# Designing an antibody against a Verrucomicrobium heavy-metal-associated protein

The target is a heavy-metal-associated domain-containing protein from Verrucomicrobium, possibly a single domain of it. The site is a loop bearing valine and cysteine, the helix that follows, and the neighbouring surface.

Target sequence: MKRFAQSLSLLLAAASLPLLGADPVAKGTEYTATVSGIVCASCKAHVTEALKKLPGVTAVEVTKGAEANTQKVTFAASTDTLTKQDAVNALGESASQYQILSLDKTAK

Starting antibody Fv: VH: QVQLQQSGTELMRPGASVKISCKAFGYTFTDYAMNWMKQRPGQGLDWIGYIFTNTGRTTNNRKFKGKATLTVDRSSSTAYMELSSLTSEDSAVYYCARFDFSDLSFDYWGQGTLVTVSA VL: DIVLTQSPTYLAVSLGQRATISCRASESLLFEDDNYLHWYQQKPGQPPKLLIYRASNLESGIPARFSGSGSRTDFTLTINPVETDDVATYYCQQSYEQPTTFGSGTKLEIK

Folding the sequences together gives this model.
Amino acid sequence: MKRFAQSLSLLLAAASLPLLGADPVAKGTEYTATVSGIVCASCKAHVTEALKKLPGVTAVEVTKGAEANTQKVTFAASTDTLTKQDAVNALGESASQYQILSLDKTAK
Amino acid sequence: QVQLQQSGTELMRPGASVKISCKAFGYTFTDYAMNWMKQRPGQGLDWIGYIFTNTGRTTNNRKFKGKATLTVDRSSSTAYMELSSLTSEDSAVYYCARFDFSDLSFDYWGQGTLVTVSA
Amino acid sequence: DIVLTQSPTYLAVSLGQRATISCRASESLLFEDDNYLHWYQQKPGQPPKLLIYRASNLESGIPARFSGSGSRTDFTLTINPVETDDVATYYCQQSYEQPTTFGSGTKLEIK
Repeated sequence: MKRFAQSLSLLLAAASLPLLGADPVAKGTEYTATVSGIVCASCKAHVTEALKKLPGVTAVEVTKGAEANTQKVTFAASTDTLTKQDAVNALGESASQYQILSLDKTAK
Repeated sequence: QVQLQQSGTELMRPGASVKISCKAFGYTFTDYAMNWMKQRPGQGLDWIGYIFTNTGRTTNNRKFKGKATLTVDRSSSTAYMELSSLTSEDSAVYYCARFDFSDLSFDYWGQGTLVTVSA
Repeated sequence: DIVLTQSPTYLAVSLGQRATISCRASESLLFEDDNYLHWYQQKPGQPPKLLIYRASNLESGIPARFSGSGSRTDFTLTINPVETDDVATYYCQQSYEQPTTFGSGTKLEIK
């Protein structure tokens, strides 16, 4: 289970009153992106804030990437259909500096 | 031991171009970006730009756009900086420095290359 | 661009005493729990050498008499006790945003 510092606490509140046979609130879908171009602290902030525009994303973690000059960027979204192009679109003009090299759902 | 070894002193005339080298020892060259700094006599340090040694992708400080061109030769673990259209304002010591992506710091520096531009 | 203002420009300290060097940033250098401010020592005729990274972390191989402190915009390099080998110019540097910038330097002398 990947945890974002703020994002998951609200999802559990709805599960306490299943009065009309409603389905349990689903967890967000976790994604891992490999990103290059993050060479400063504010670079991390720009990438983080841009990705929070994606559906249901409230927390983004930036950690060291497996390959040199890359970072691993993880977050949970409310949909399981996000593509690499969606992440590129969220970066907007910043996609010229912060390249999304891959986007994958986090495997078990 | 990590070491960055730069080429020697360059005595140049205005209008010329110069290419200085920075050879890396003791680590995997493509794991770190190479940065370049300028230090004029009695003055502080200016960041020129970096090159991602694995891809060749560069970013320059806009103060040096059109002045400095950064390249690498991966087979020899060597980074290069070419300074074009030299003027007396380019007279300085130039340093290469290895960029640590974890701490975002310059953990190892070359010994410096003095470039002197005089009429 | 982030301006780093160092003070004093020149500092004379007796052997065995404490030296304190200040660096003030025009903007906060704090991102999450880390401050992206680094300290370098440059002896005459030599390149800069990394002493302290991310405000307070001592680089491997640097003597424990060097320490860094501070947060956001106000940072301090402390040398205690000062030794003859410490005669140098000291620079702070920020990697919070591009372009990365350096302070103007503090020259330490033994009086």

All structures and binding effects described here come from prediction rather than measurement. Antibody residues carry H: (heavy) or L: (light), target residues have no prefix, and numbering is sequential along each chain. Each mutant is made from and compared with the template, the best design so far.

## H: phenylalanine 101 to histidine

Predicted binding is about the same. In CDR-H3, H:Phe101 rests against Asn69 in a target loop. Histidine keeps that contact and adds a hydrogen bond, while H:Asp31 trades its Ala68 contact for a backbone bond to Asn69. These shifts may balance out, and the template is unchanged.

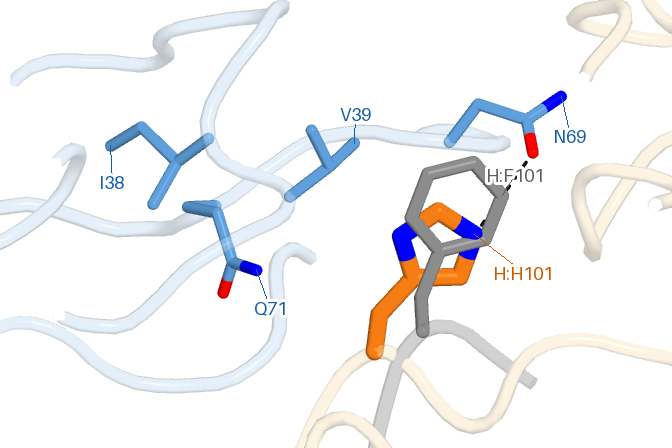
H: phenylalanine 101 to histidine near Val39 and Asn69, with the old side chain gray, the new one orange and target residues blue. The close-ups each come from a single predicted structure, whose polar contacts are dashed; the description keeps to bonds found in a majority of the models.

## H: aspartate 31 to glutamate and H: leucine 104 to phenylalanine

This pair is expected to enhance affinity and becomes the template. In CDR-H3, H:Phe104 keeps leucine's contacts with Val39 and Cys40 and also reaches Lys44, whose long hydrocarbon stem can suit a ring. In CDR-H1, H:Glu31 only grazes Ala68, where aspartate made firmer contact. Hydrogen bonds appear from the H:Ala33 backbone to Asn69 and from H:Asn54 to the Ala68 backbone. The mutant cannot show which change is responsible.

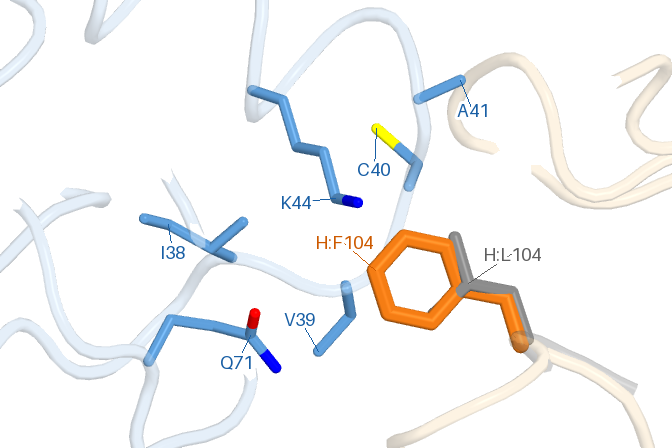
H: leucine 104 to phenylalanine, beside Val39, Cys40 and Lys44.

## H: phenylalanine 101 to valine

The predicted effect is neutral, so phenylalanine stays. In this template the ring touches Val39 and Asn69. Valine keeps only the latter, but its backbone bonds to Gln71. The ring itself appears dispensable.

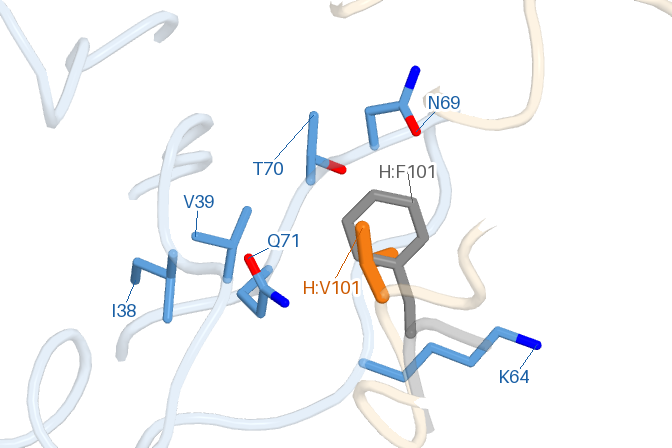
H: phenylalanine 101 to valine, with Val39, Asn69 and Gln71.

## H: phenylalanine 104 to methionine

Predicted binding is weaker, and the change is dropped. Methionine meets Val39 and Cys40 but, like leucine, misses Lys44. The bonds from H:Ala33 to Asn69 and H:Asn54 to Ala68 also disappear. A rigid ring probably fills this space better than a flexible chain.

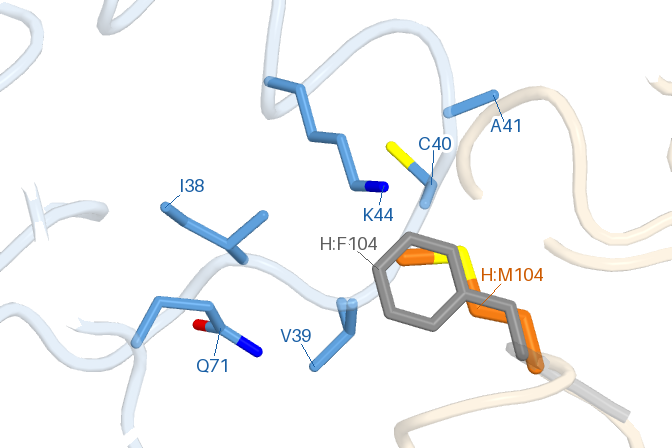
H: phenylalanine 104 to methionine, near Val39, Cys40 and Lys44.

## L: tyrosine 36 to isoleucine

This change is expected to reduce affinity sharply. L:Tyr36 in CDR-L1 lies against Ala41 at the start of the helix, which the shorter isoleucine scarcely reaches. H:Phe104 also loses Lys44, L:Phe31 loses Ala45 and H:Phe52 loses Asn69. Tyrosine may help seat both chains, and it is kept.

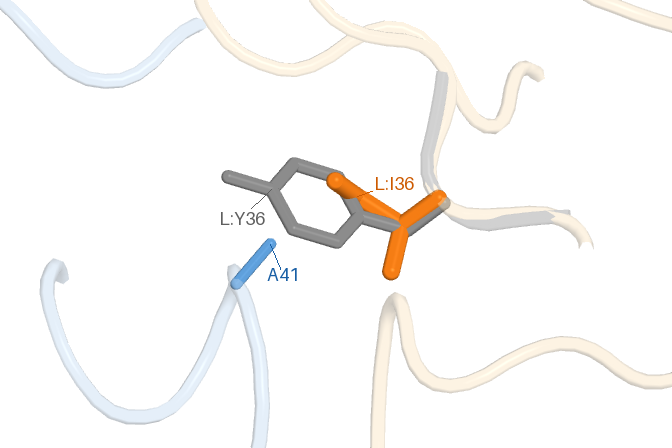
L: tyrosine 36 to isoleucine beside Ala41, with the old binder laid onto the new pose.

## H: threonine 53 to aspartate

Expected affinity hardly moves, and threonine remains. H:Thr53 in CDR-H2 only brushes Asn69, and aspartate makes no lasting contact. Hydrogen bonds to the Ala68–Asn69 loop are lost at H:Ala33 and H:Asn54 but gained at H:Thr30 and H:Glu31, apparently an even exchange.

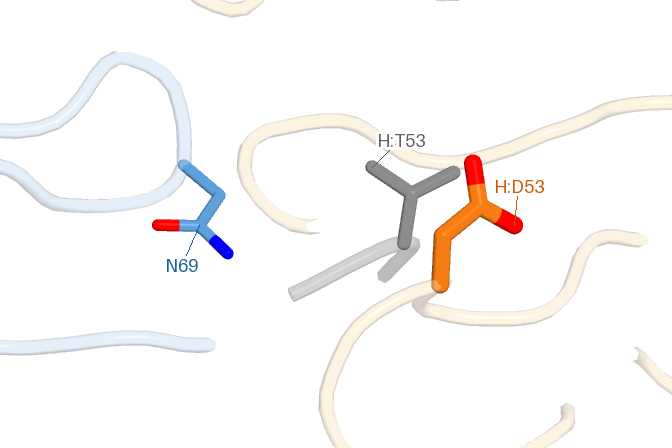
H: threonine 53 to aspartate, near Asn69.

## H: threonine 53 to isoleucine and H: phenylalanine 104 to tryptophan

The predicted effect is negative, and neither change is kept. H:Ile53 has no stable hold on the target. H:Trp104 still covers Val39 and Cys40 but meets Ala41 instead of Lys44, which now forms a salt bridge with L:Glu32. H:Ala33 loses its bond to Asn69, and L:Tyr96 no longer nestles against Ser42. The bigger ring may disturb the fit, though the two changes cannot be separated.

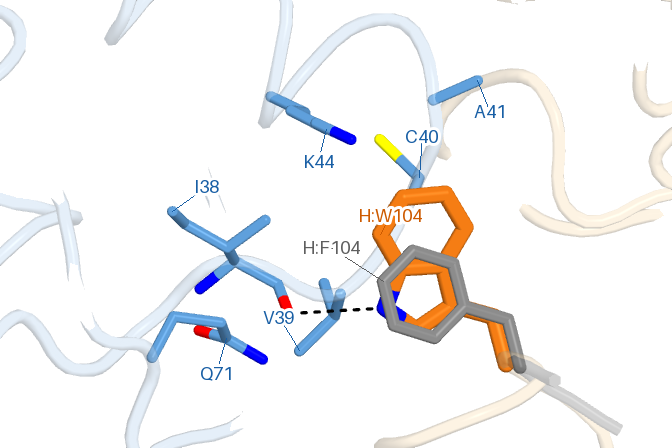
H: phenylalanine 104 to tryptophan, with Val39, Cys40, Ala41 and Lys44.

## L: phenylalanine 31 to leucine

Predicted binding holds steady, and the template stands. In CDR-L1, phenylalanine spans Ala41, Lys44 and Ala45 on the helix. Leucine gives up Ala45, and H:Phe104 loses Lys44. A smaller hydrophobic residue seems sufficient here, and touching Lys44 is probably not the whole value of a ring at H:104.

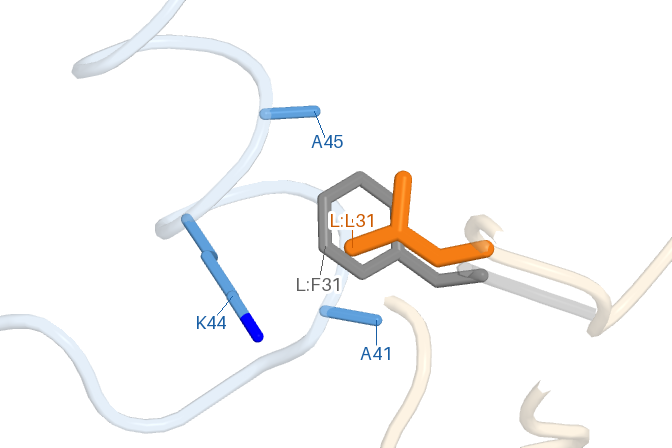
L: phenylalanine 31 to leucine, beside Ala41, Lys44 and Ala45.

## H: phenylalanine 104 to tyrosine

Predicted binding is stronger, making this mutant the template. The ring retains Val39, Cys40 and Lys44, and now also touches and hydrogen-bonds to Gln71 on a target strand. The H:Thr30 backbone gains a bond to Asn69. The likely benefit is a hydroxyl that finds a polar partner without sacrificing the ring's fit.

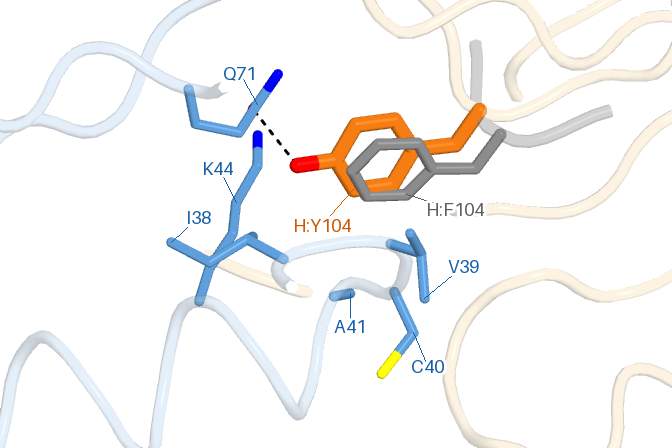
H: phenylalanine 104 to tyrosine, with Val39, Cys40, Lys44 and Gln71.

## H: glutamate 31 to leucine

Leucine is expected to reduce affinity, so glutamate stays. Both residues lean on Ala68, so their own contacts do not explain the result. The H:Phe101 backbone loses a bond to Gln71 present in the template, suggesting an indirect effect.

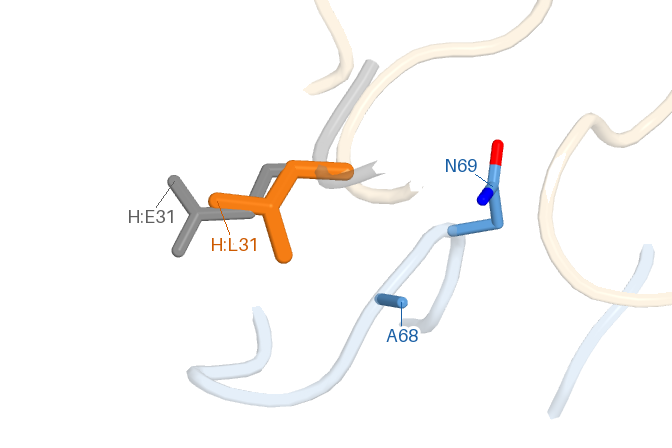
H: glutamate 31 to leucine, near Ala68 and Asn69.

## H: phenylalanine 101 to arginine

Here the predicted effect is positive, and arginine enters the template. Phenylalanine touches Val39, Lys64 and Asn69. Arginine leaves Val39, lies along Lys64, Asn69 and Gln71, and hydrogen-bonds to the backbones of Gly65, Glu67 and Thr70. H:Glu31 gains a backbone bond to Asn69. Arginine's guanidinium group is well suited to backbone carbonyls, and these bonds plausibly outweigh repulsion from the nearby positive Lys64.

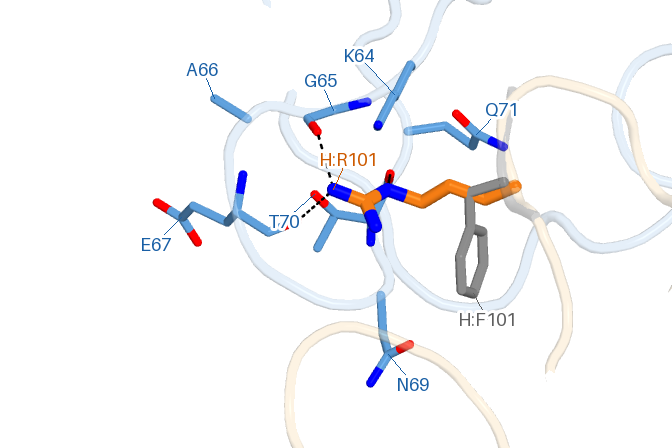
H: phenylalanine 101 to arginine, with Lys64, Gly65, Glu67, Asn69 and Thr70.

## H: phenylalanine 52 to tryptophan

Predicted binding is much weaker, and phenylalanine is retained. In CDR-H2, it fits against Gly37, Val39 and Asn69, whereas tryptophan exchanges Val39 for Ser36. Hydrogen bonds from H:Glu31 to Asn69 and L:Gln98 to Gln97 vanish too. Losses in both chains suggest that the extra bulk shifts the target.

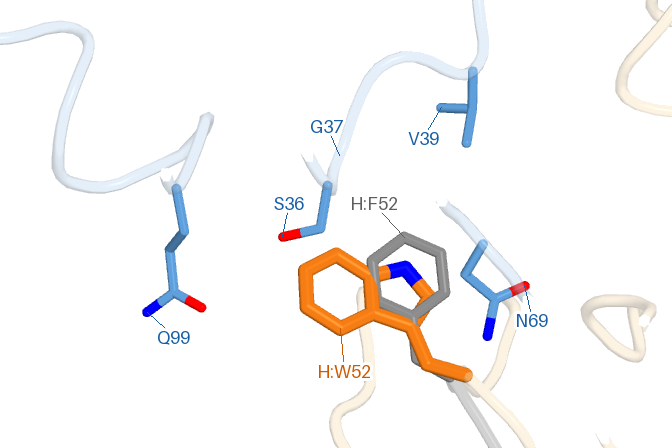
H: phenylalanine 52 to tryptophan, beside Ser36, Gly37, Val39 and Asn69.

## L: tyrosine 96 to phenylalanine

No real difference in affinity is expected, and tyrosine stays. This CDR-L3 residue holds Ala41 and Ser42 through its backbone. Phenylalanine preserves those hydrogen bonds despite a looser fit against Ser42, so the hydroxyl seems to add little.

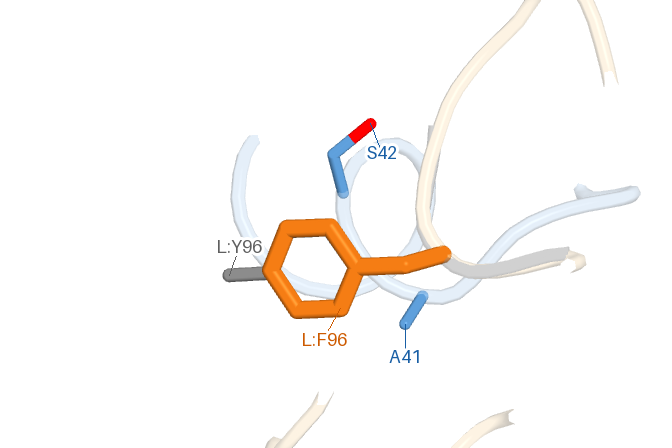
L: tyrosine 96 to phenylalanine, near Ala41 and Ser42.

## H: arginine 101 to threonine

The predicted effect is strongly negative, and arginine remains. Threonine merely skims Lys64 and Asn69, and the bonds to Gly65, Glu67, Thr70 and Gln71 are gone. H:Thr30 and H:Glu31 also lose their backbone bonds to Asn69. Polarity without arginine's reach appears insufficient to secure this loop.

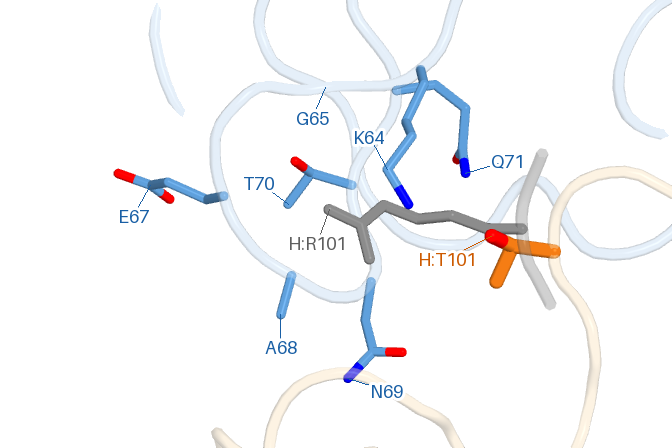
H: arginine 101 to threonine, with Lys64, Gly65, Glu67, Asn69 and Thr70.

## H: serine 102 to tryptophan

This mutant is expected to reduce affinity greatly and is set aside. Serine in CDR-H3 hardly meets Lys64, while tryptophan presses against both Lys64 and Phe4. However, H:Arg101 loses contact with Asn69, and the bonds from H:Tyr104 to Gln71 and H:Glu31 to Asn69 break. The large ring probably displaces more valuable interactions than it adds.

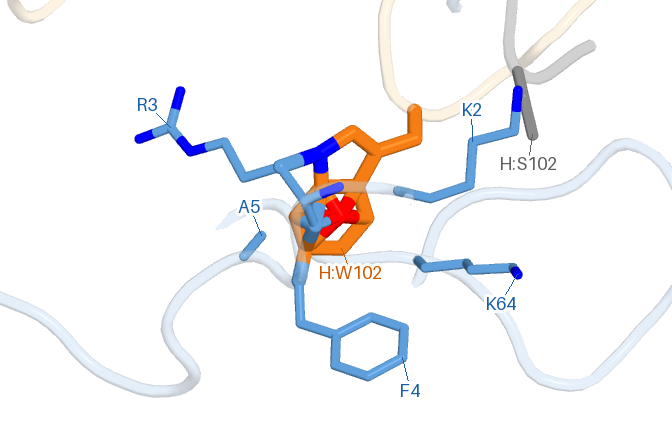
H: serine 102 to tryptophan, beside Phe4 and Lys64.

## L: glutamate 97 to histidine

Predicted binding is essentially unchanged, so glutamate is kept. In CDR-L3, it makes only glancing contact with Cys40 and Ser42. Histidine settles against Ser42 and hydrogen-bonds to it, perhaps merely replacing a bond to water.

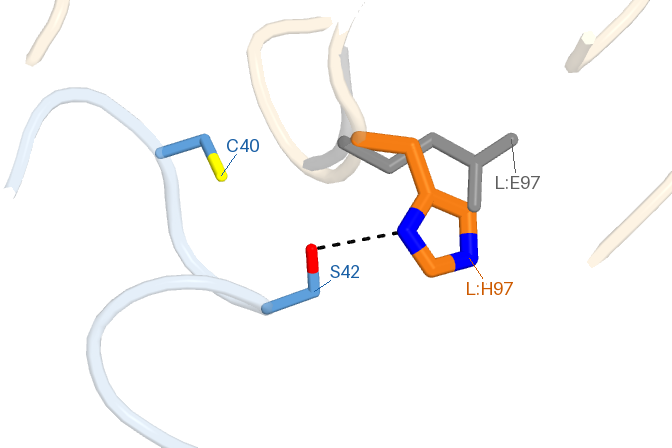
L: glutamate 97 to histidine, near Cys40 and Ser42.

## The resulting design

Best design overall: VH: QVQLQQSGTELMRPGASVKISCKAFGYTFTEYAMNWMKQRPGQGLDWIGYIFTNTGRTTNNRKFKGKATLTVDRSSSTAYMELSSLTSEDSAVYYCARFDRSDYSFDYWGQGTLVTVSA VL: DIVLTQSPTYLAVSLGQRATISCRASESLLFEDDNYLHWYQQKPGQPPKLLIYRASNLESGIPARFSGSGSRTDFTLTINPVETDDVATYYCQQSYEQPTTFGSGTKLEIK

It carries H: aspartate 31 to glutamate, H: phenylalanine 101 to arginine and H: leucine 104 to tyrosine, with the light chain unaltered. Predicted binding is far stronger than at the start, and the interface is modelled with confidence.

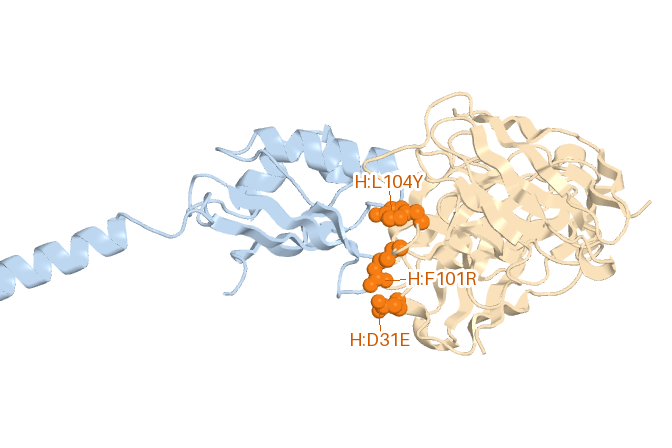
The whole final complex, with the target pale blue, the binder pale orange and side chains that differ from the start as orange spheres.

## What this target wants from a binder

The predictions favor aromatic residues around Val39, supplied by H:Tyr50, H:Phe52, H:Phe99 and H:Tyr104. Tyrosine does best of those tried at H:104, probably because it also bonds to Gln71. At H:101 they favor arginine, which reaches the backbone from Gly65 to Thr70, and at H:31 glutamate over leucine.

On the helix, they favor keeping L:Tyr36 against Ala41, alongside the backbone bonds from L:Ser95 and L:Tyr96. Leucine is tolerated at L:31, phenylalanine at L:96 and histidine at L:97.

They argue against tryptophan at H:52, H:102 and possibly H:104, and against methionine at H:104, threonine at H:101 and isoleucine at L:36. An added contact seems worthwhile only when the hold on Val39, the helix and the Asn69 loop survives.